# Substitutions in a nanobody against a helix-turn-helix regulator

The starting design was a 126-residue nanobody modelled against a helix-turn-helix transcriptional regulator from Pseudomonadota, possibly a single domain of that protein. All structures here were computed, and every verdict on binding came from those structures, not from experiment.

Target: MMTKSKQYIAGQIGRCIAKRRLAANLTQDQVAESLGIGYEAVSRMERGVTIPTIIRLAELADIFGCGIQELIIESSTRADDQSEQIRSMLAQLSKDDRKIILDTVETLYLRLKSP

Starting design: QVQLQESGGGLVQAGGSLRLSCAASERTLKGYAMGWFRQGPGKEREFAAAIMGGSGSTYYADSVKGRFTISRDNDKNTVYLQMNSLKPDDTAVYYCAAGRALGVYTITRPEKYDYWGQGTQVTVSS

Backbone model:
């Protein structure tokens, strides 16, 4: 019997697996063949019924061509996506230019959060 | 498009060593598993060794385990097969292959690989 915390984690991992499988243009049967397991075992992982071992996740990451962290950490919100986009832009700037961006964002945030 | 070119084959006496290289046309091998297959005279192409694209996990046929070592250098887009303690039975054309979406149960299956080199001859004399 899985606890509520395990059910939440299993669900998160399962959604990540499904997302990466679809992004790789693979069926559950194809993933099952590559792993040497039954279709139902892949379906159970994606539905959050079972939690894969760390070794299983590494094998899935190899099949999908992604990092293992992409199967554990869900890209959960539009804010998270926007934060990653901003991080990428900042990485291309000098220290001084990053500070200009940060100061501007802070100024806008303080203005917008005030009544 | 990946194009593969093997090198390093030749004639060697039993007990000797050879190092095969396989250079890929692309600059990155991210996401691709790389494998070495071999085909002896009158035989079917058989699995020898493979290395996964992400984890770098390695796999070997029982007949070469402990004697062959596969490795890769992603900066040079190259995979290597170090063959030690060579036996006459190792005589074959050795082929490099690359494939996507390969797992433990498909890494040994030649029909699952997308790209193939033209092969390099290895001959082990007694």
């Amino acid at each position: 019997m899985m606890t509520k915390s395990k059910q939440y984690i299993a669900g998160q991992i399962g959604r990540c697996i499904a997302k990466r499988r679809l992004a790789a243009n693979l069926t559950q049967d194809q993933v099952a063949e590559s792993l040497g397991i039954g279709y139902e075992a892949v379906s159970r992982m994606e539905r959050g019924v079972t939690i894969p071992t760390i070794i299983r996740l590494a094998e899935l990451a190899d099949i999908f061509g992604c990092g293992i962290q992409e199967l554990i950490i869900e890209s959960s919100t539009r804010a998270d996506d926007q934060s990653e986009q901003i991080r990428s832009m900042l990485a291309q700037l000098s220290k001084d230019d990053r500070k200009i961006i940060l100061d501007t964002v802070e100024t806008l945030y303080l203005r917008l959060k005030s009544p | 498009q990946v194009q593969l070119q093997e090198s390093g084959g030749g004639l060697v006496q039993a007990g000797g060593s050879l190092r095969l290289s396989c250079a890929a046309s692309e600059r990155t091998l991210k996401g691709y598993a790389m494998g070495w297959f071999r085909q002896g005279p009158g035989k079917e192409r058989e699995f020898a060794a493979a290395i996964m694209g992400g984890s770098g996990s390695t796999y070997y046929a029982d007949s070469v385990k402990g004697r062959f070592t596969i490795s890769r250098d992603n900066d040079k887009n190259t995979v290597y097969l170090q063959m030690n303690s060579l036996k006459p039975d190792d005589t074959a054309v050795y082929y490099c292959a690359a494939g996507r979406a390969l797992g433990v149960y498909t890494i040994t299956r030649p029909e699952k690989y997308d790209y193939w080199g033209q092969g390099t001859q290895v001959t082990v004399s007694s």

Residues are numbered sequentially along each chain, without an antibody numbering scheme. In CDR2, M52 lay against the target's D62, while G54 and S55 hydrogen-bonded to it. In CDR3, A101 touched the target's L26 and made a backbone hydrogen bond to its S34, Y105 covered its L35 and G36, and T106 rested on its E33 and S34. The binder's R109 and K112 both formed salt bridges with E33.

Each round altered the reference, the best design up to that point, and was compared with it.

## Round 1: G103I

The G103I variant's predicted affinity for the target decreased. G103, in CDR3, had only grazed the target's S34 and I63, and with isoleucine the binder could not be placed reliably. The loop may have needed glycine's small size or backbone freedom here. The starting design remained the reference.

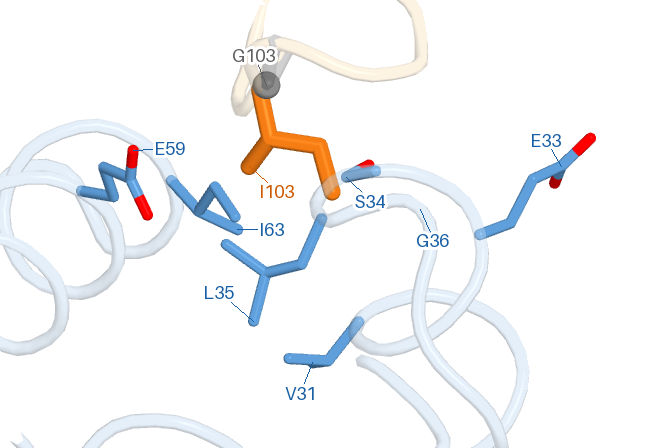
G103I laid onto the earlier pose near target S34, L35 and I63, with the old side chain gray, the new one orange and target residues blue. The close-ups each come from a single predicted structure, whose polar contacts are dashed; only those that persist from model to model count as bonds in the text.

## Round 2: A101G

Under A101G, the binder's computed affinity moved upward. Losing the methyl group cost this CDR3 residue its contact with the target's L26, but it kept the bond to target S34 and gained a backbone-to-backbone hydrogen bond with target I63. Glycine probably let the main chain settle closer. This variant became the reference.

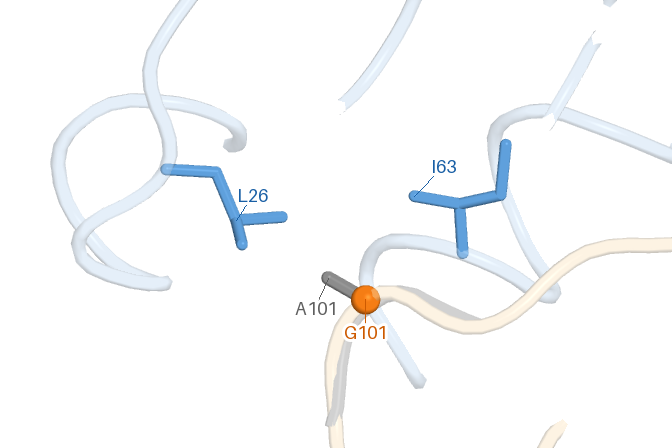
A101G beside target L26 and I63, with the old binder laid onto the new pose.

## Round 3: L102F

The binder was changed by L102F, and a severe impairment of binding was predicted. L102, in CDR3, had made only glancing contact with the target's S34, D62 and I63. Phenylalanine left the pose uncertain, perhaps because its rigid ring could not fit where leucine had. Leucine was kept.

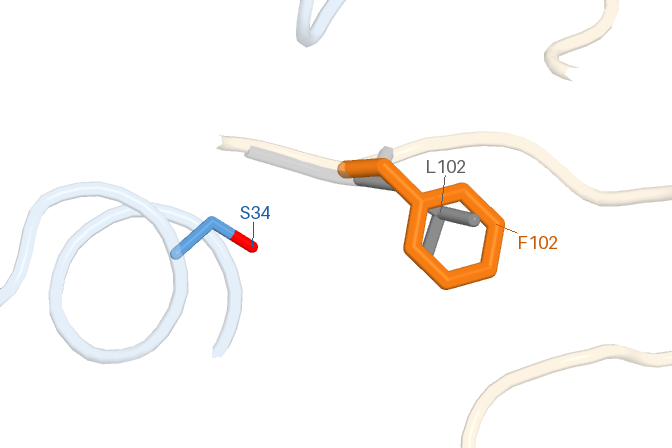
L102F beside target S34.

## Round 4: T106S

According to the prediction, T106S made the binder much worse at holding the target. In the reference, this CDR3 threonine lay against the target's E33 and S34 and hydrogen-bonded to S34. Serine retained the hydroxyl yet gave no dependable pose, suggesting that threonine's methyl group supplied packing or oriented the bond. The substitution was dropped.

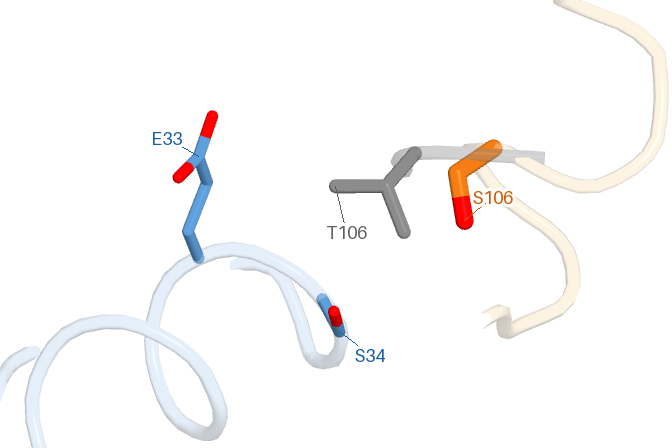
T106S with target E33 and S34.

## Round 5: T28I, R100G and R109L

With T28I, R100G and R109L together, predicted affinity fell sharply. T28, in CDR1, had no lasting target contact. In CDR3, R100 had brushed the target's I63 and R109 had paired with its E33. The variant lost two positive charges and had no trustworthy pose, but the damage could not be assigned to one substitution. None was kept.

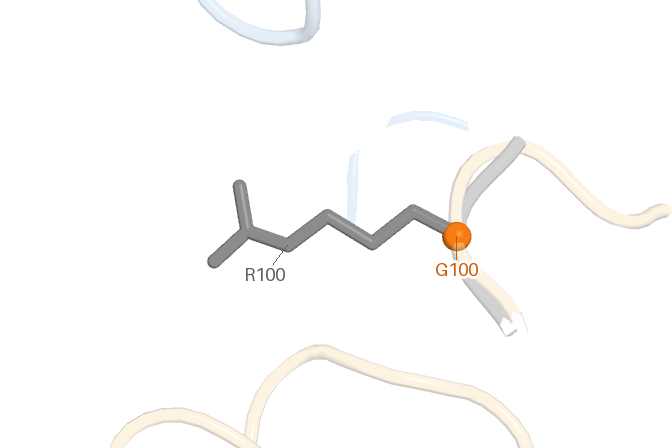
R100G laid onto the earlier pose, with no target residue close enough to draw.

## Round 6: G31F, M52I and G54I

Under G31F, M52I and G54I, modelled affinity moved far downward. G31, in CDR1, had skimmed the target's G65, while M52 and G54 in CDR2 had engaged its D62. No convincing complex emerged. Replacing two glycines with bulky residues may have crowded the interface, though the loss of flexible methionine could also have mattered. The reference stood.

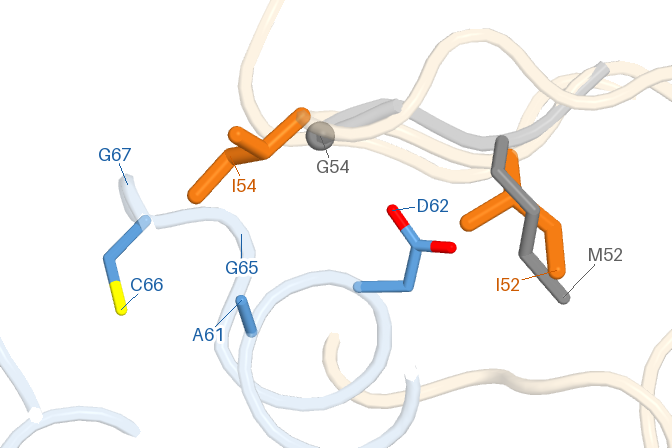
G54I and M52I laid onto the earlier pose near target A61, D62, G65 and C66.

## Round 7: T106Y

T106Y changed the binder, and what followed in the prediction was a large impairment. Threonine had fitted against the target's E33 and S34, whereas tyrosine left the binder without a clear placement. With both a smaller and a larger hydroxyl-bearing residue faring badly, this CDR3 position appeared to need threonine's particular shape, and T106 stayed.

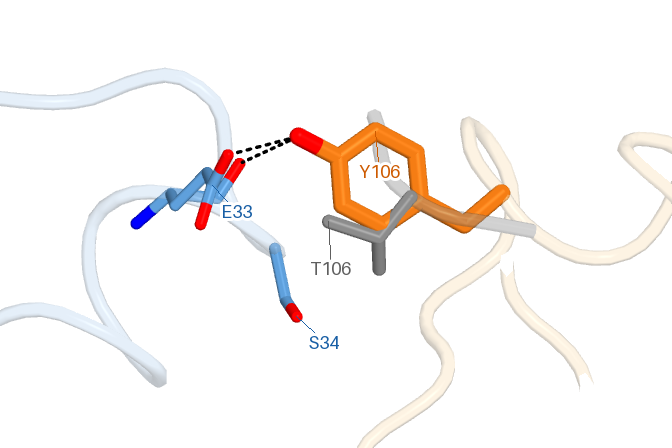
T106Y with target E33 and S34.

## Round 8: R27W

R27W was predicted to make the binder no better or worse at holding the target. Neither arginine nor tryptophan at this CDR1 position touched the target consistently, which probably explains why so different a side chain mattered so little. The reference was unchanged.

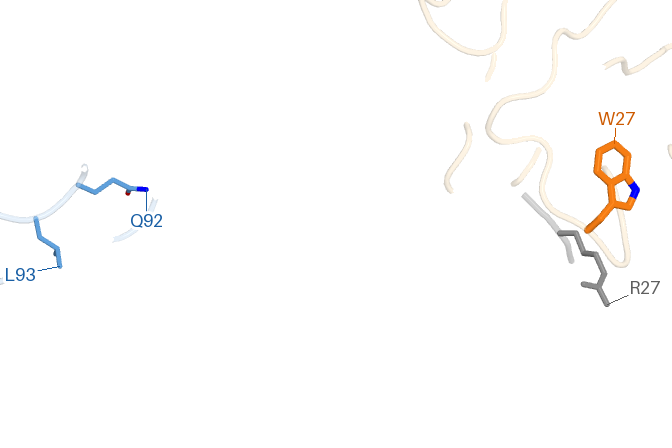
R27W with target Q92 and L93.

## Round 9: G31I

The G31I variant's expected affinity decreased steeply. The CDR1 glycine had just reached the target's G65, and isoleucine left the pose unresolved. A bulky side chain may have lacked room or distorted the loop, which would also fit the result with G31F in round 6. Glycine was retained.

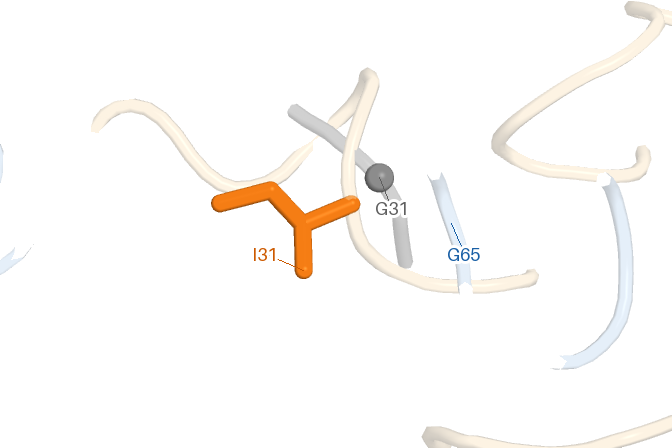
G31I laid onto the earlier pose near target G65.

## Round 10: G54L

Under G54L, predicted affinity dropped a long way. The CDR2 glycine had made a backbone hydrogen bond to the target's D62, and with leucine no reliable pose was found. Leucine may have reached too far into the neighbouring target surface for that bond to form. It was not carried forward.

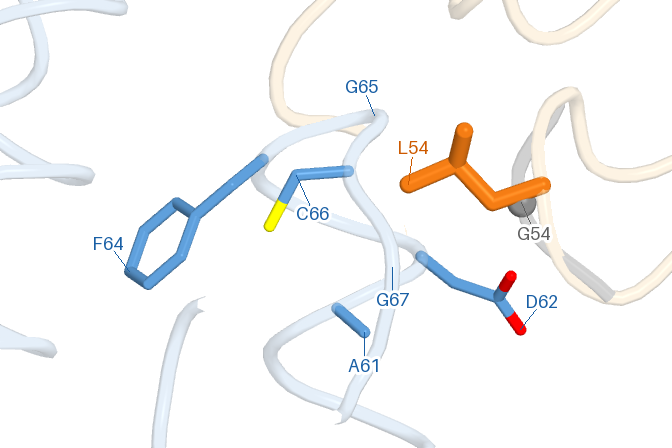
G54L laid onto the earlier pose near target A61, D62, G65 and C66.

## Round 11: Y105N

The binder was changed by Y105N, and the predicted result was enhanced binding. The CDR3 tyrosine had covered the target's L35 and G36 and shared a main-chain hydrogen bond with its S34. Asparagine kept that bond, lay against S34 and G36, and added a hydrogen bond to the backbone of target E33. A short amide seemingly suited this exposed backbone better than a ring. The variant became the reference.

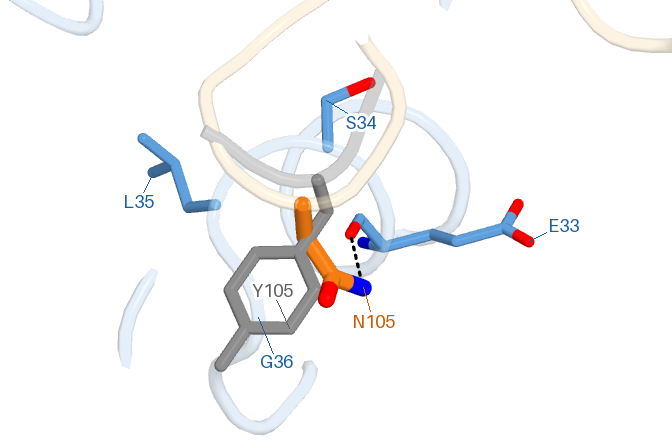
Y105N with target E33, S34, L35 and G36.

## Round 12: V104I

According to the prediction, V104I left the binder's hold on the target about the same. Both residues at this CDR3 position leaned on the target's L35 and made a backbone-to-backbone hydrogen bond with its S34. The extra carbon found no new partner, and the reference kept valine.

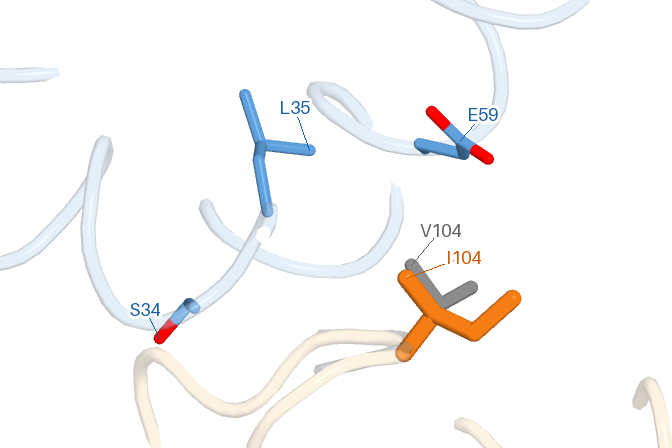
V104I near target S34, L35 and E59, with the old binder laid onto the new pose.

## Round 13: S57N

The S57N variant's computed affinity was maintained. This CDR2 position had no persistent target contact as serine or asparagine, so the polar exchange had little to act on. It was not adopted.

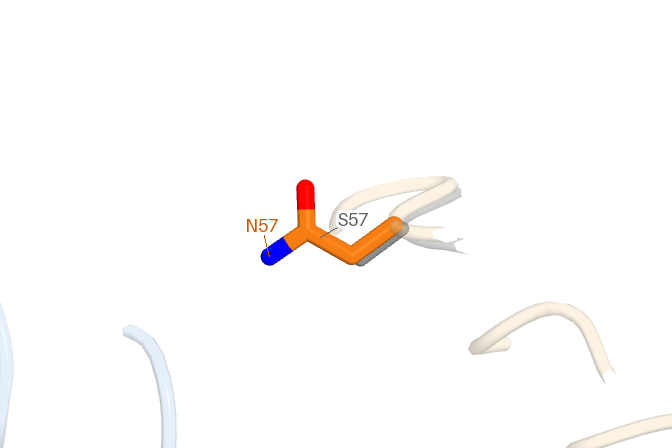
S57N, with no target residue close enough to draw.

## Round 14: G101D

Under G101D, modelled affinity moved sharply downward. Like the original alanine in this CDR3 position, aspartate touched the target's L26 and kept the bond to target S34 but lacked the backbone bond with target I63. The hydrogen bond from the binder's T106 to S34 also disappeared. A side chain here seemed to hold the loop away, and a charge beside leucine probably added to the cost. Glycine stayed.

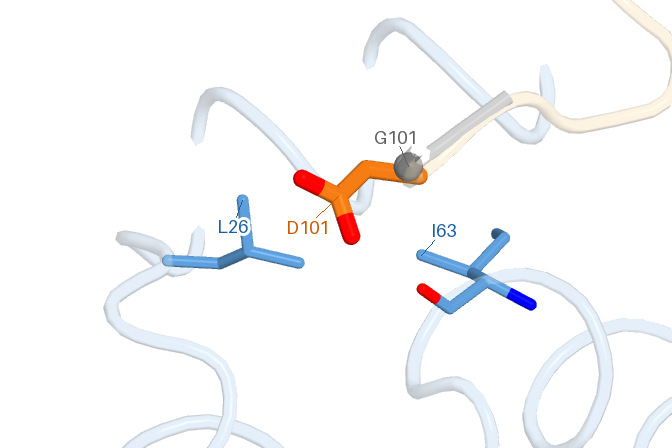
G101D beside target L26 and I63, with the old binder laid onto the new pose.

## Round 15: R109K

The binder was changed by R109K, with no net effect on predicted binding. The CDR3 arginine had formed a salt bridge with the target's E33, while lysine made no regular contact. That bridge therefore seemed dispensable, perhaps because the positive charge remained and the binder's K112 also paired with E33. The reference kept arginine.

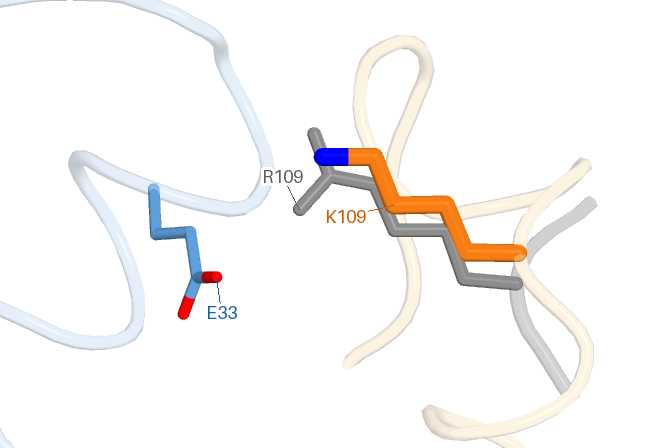
R109K with target E33.

## Round 16: G54V, V104I and D114Q

According to the prediction, G54V, V104I and D114Q together made the binder better at holding the target. In CDR2, V54 preserved the backbone bond to the target's D62 and added packing against its A61, D62, G65 and C66. In CDR3, I104 repeated valine's contacts, and position 114 had no sustained contact before or after.

Since V104I alone had been neutral, G54V was the likeliest contributor, though it was never isolated. Compact valine may have fitted where the larger leucine and isoleucine did not. All three substitutions entered the reference.

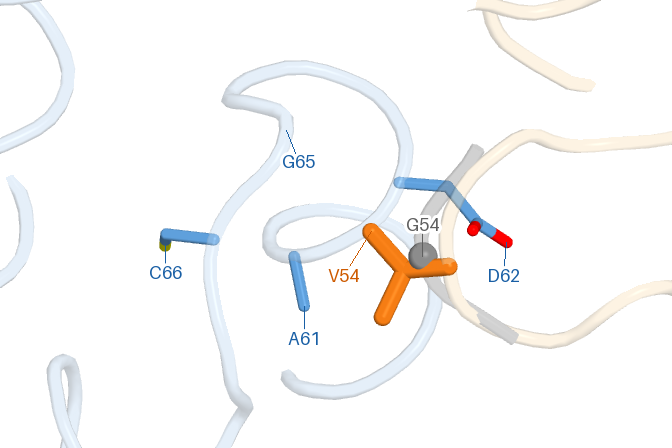
G54V with target A61, D62, G65 and C66.

## Round 17: L102P

The L102P variant's predicted affinity decreased greatly. Proline still brushed the target's S34 and I63, losing only leucine's faint contact with target D62, too little to explain the result. Together with L102F, this suggested that leucine helped to shape CDR3, and it was retained.

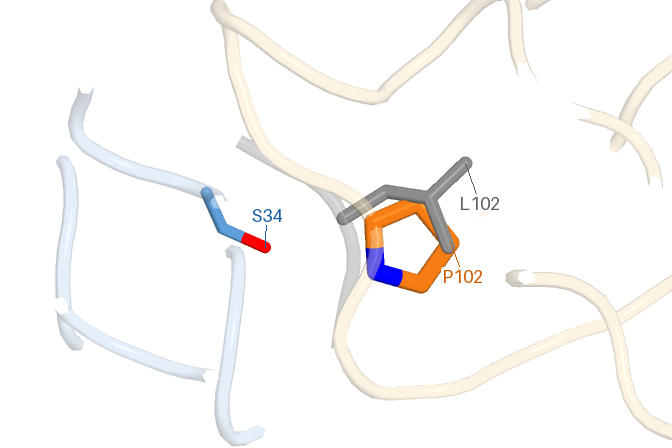
L102P beside target S34.

## Round 18: R100L, G101M and R109T

Under R100L, G101M and R109T, all in CDR3, computed affinity moved far downward. In the reference, R100 hydrogen-bonded to the backbone of the target's F64, G101 bonded to its S34 and I63, and R109 paired with its E33. The variant had no credible pose. Methionine at 101 was a plausible cause, given the other residues tried there, but both arginines were lost too. The reference stood.

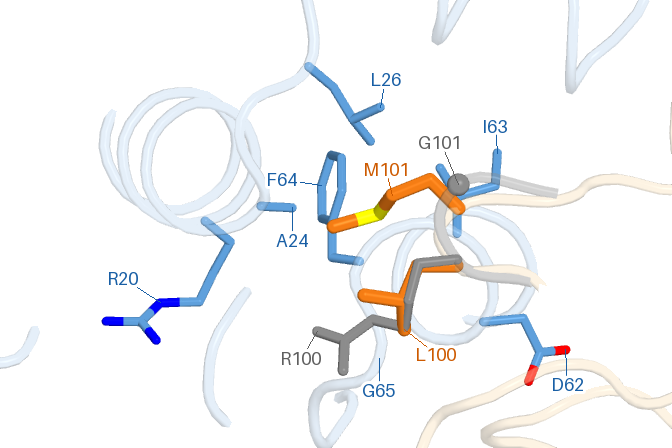
G101M and R100L laid onto the earlier pose near target L26, I63, F64 and G65.

## The final design

The best design came from round 16 and carried G54V, A101G, V104I, Y105N and D114Q. It was predicted to bind far better than the starting design, and its interface was modelled with confidence.

Final design: QVQLQESGGGLVQAGGSLRLSCAASERTLKGYAMGWFRQGPGKEREFAAAIMGVSGSTYYADSVKGRFTISRDNDKNTVYLQMNSLKPDDTAVYYCAAGRGLGINTITRPEKYQYWGQGTQVTVSS

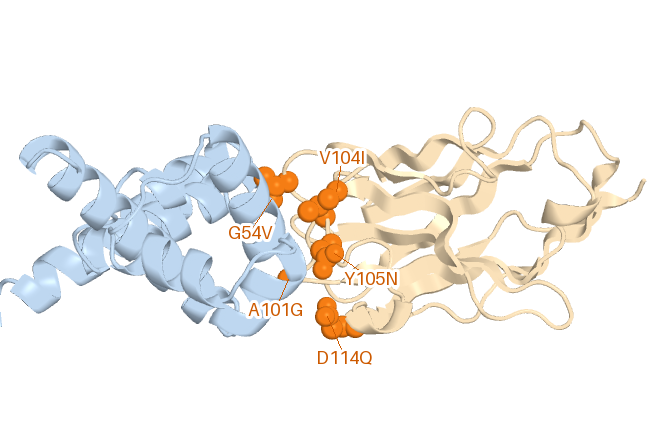
The final complex, with the target pale blue, the binder pale orange and side chains differing from the start as orange spheres.

## What the target wants from a binder

The predictions favored a close fit to two target patches, E33 to G36 and A61 to C66, with many hydrogen bonds involving backbone. On the first, the binder did best with valine or isoleucine at 104, asparagine at 105 and threonine at 106. R109 and K112 supplied positive charge opposite the target's E33, though lysine served equally at 109.

On the second patch, the binder's M52, V54 and S55 gathered around the target's D62, and R100 reached the backbone of its F64. Valine at 54 was supported only in combination. Glycine at binder position 101 linked the patches through the target's S34 and I63.

The predictions disfavored a side chain at binder position 101, isoleucine at 31 or 103, leucine at 54, phenylalanine or proline at 102, and serine or tyrosine at 106. Both variants that removed R100 and R109 also fared badly, although each carried another substitution. Changes at 27 and 57, which lacked steady contacts, made little predicted difference.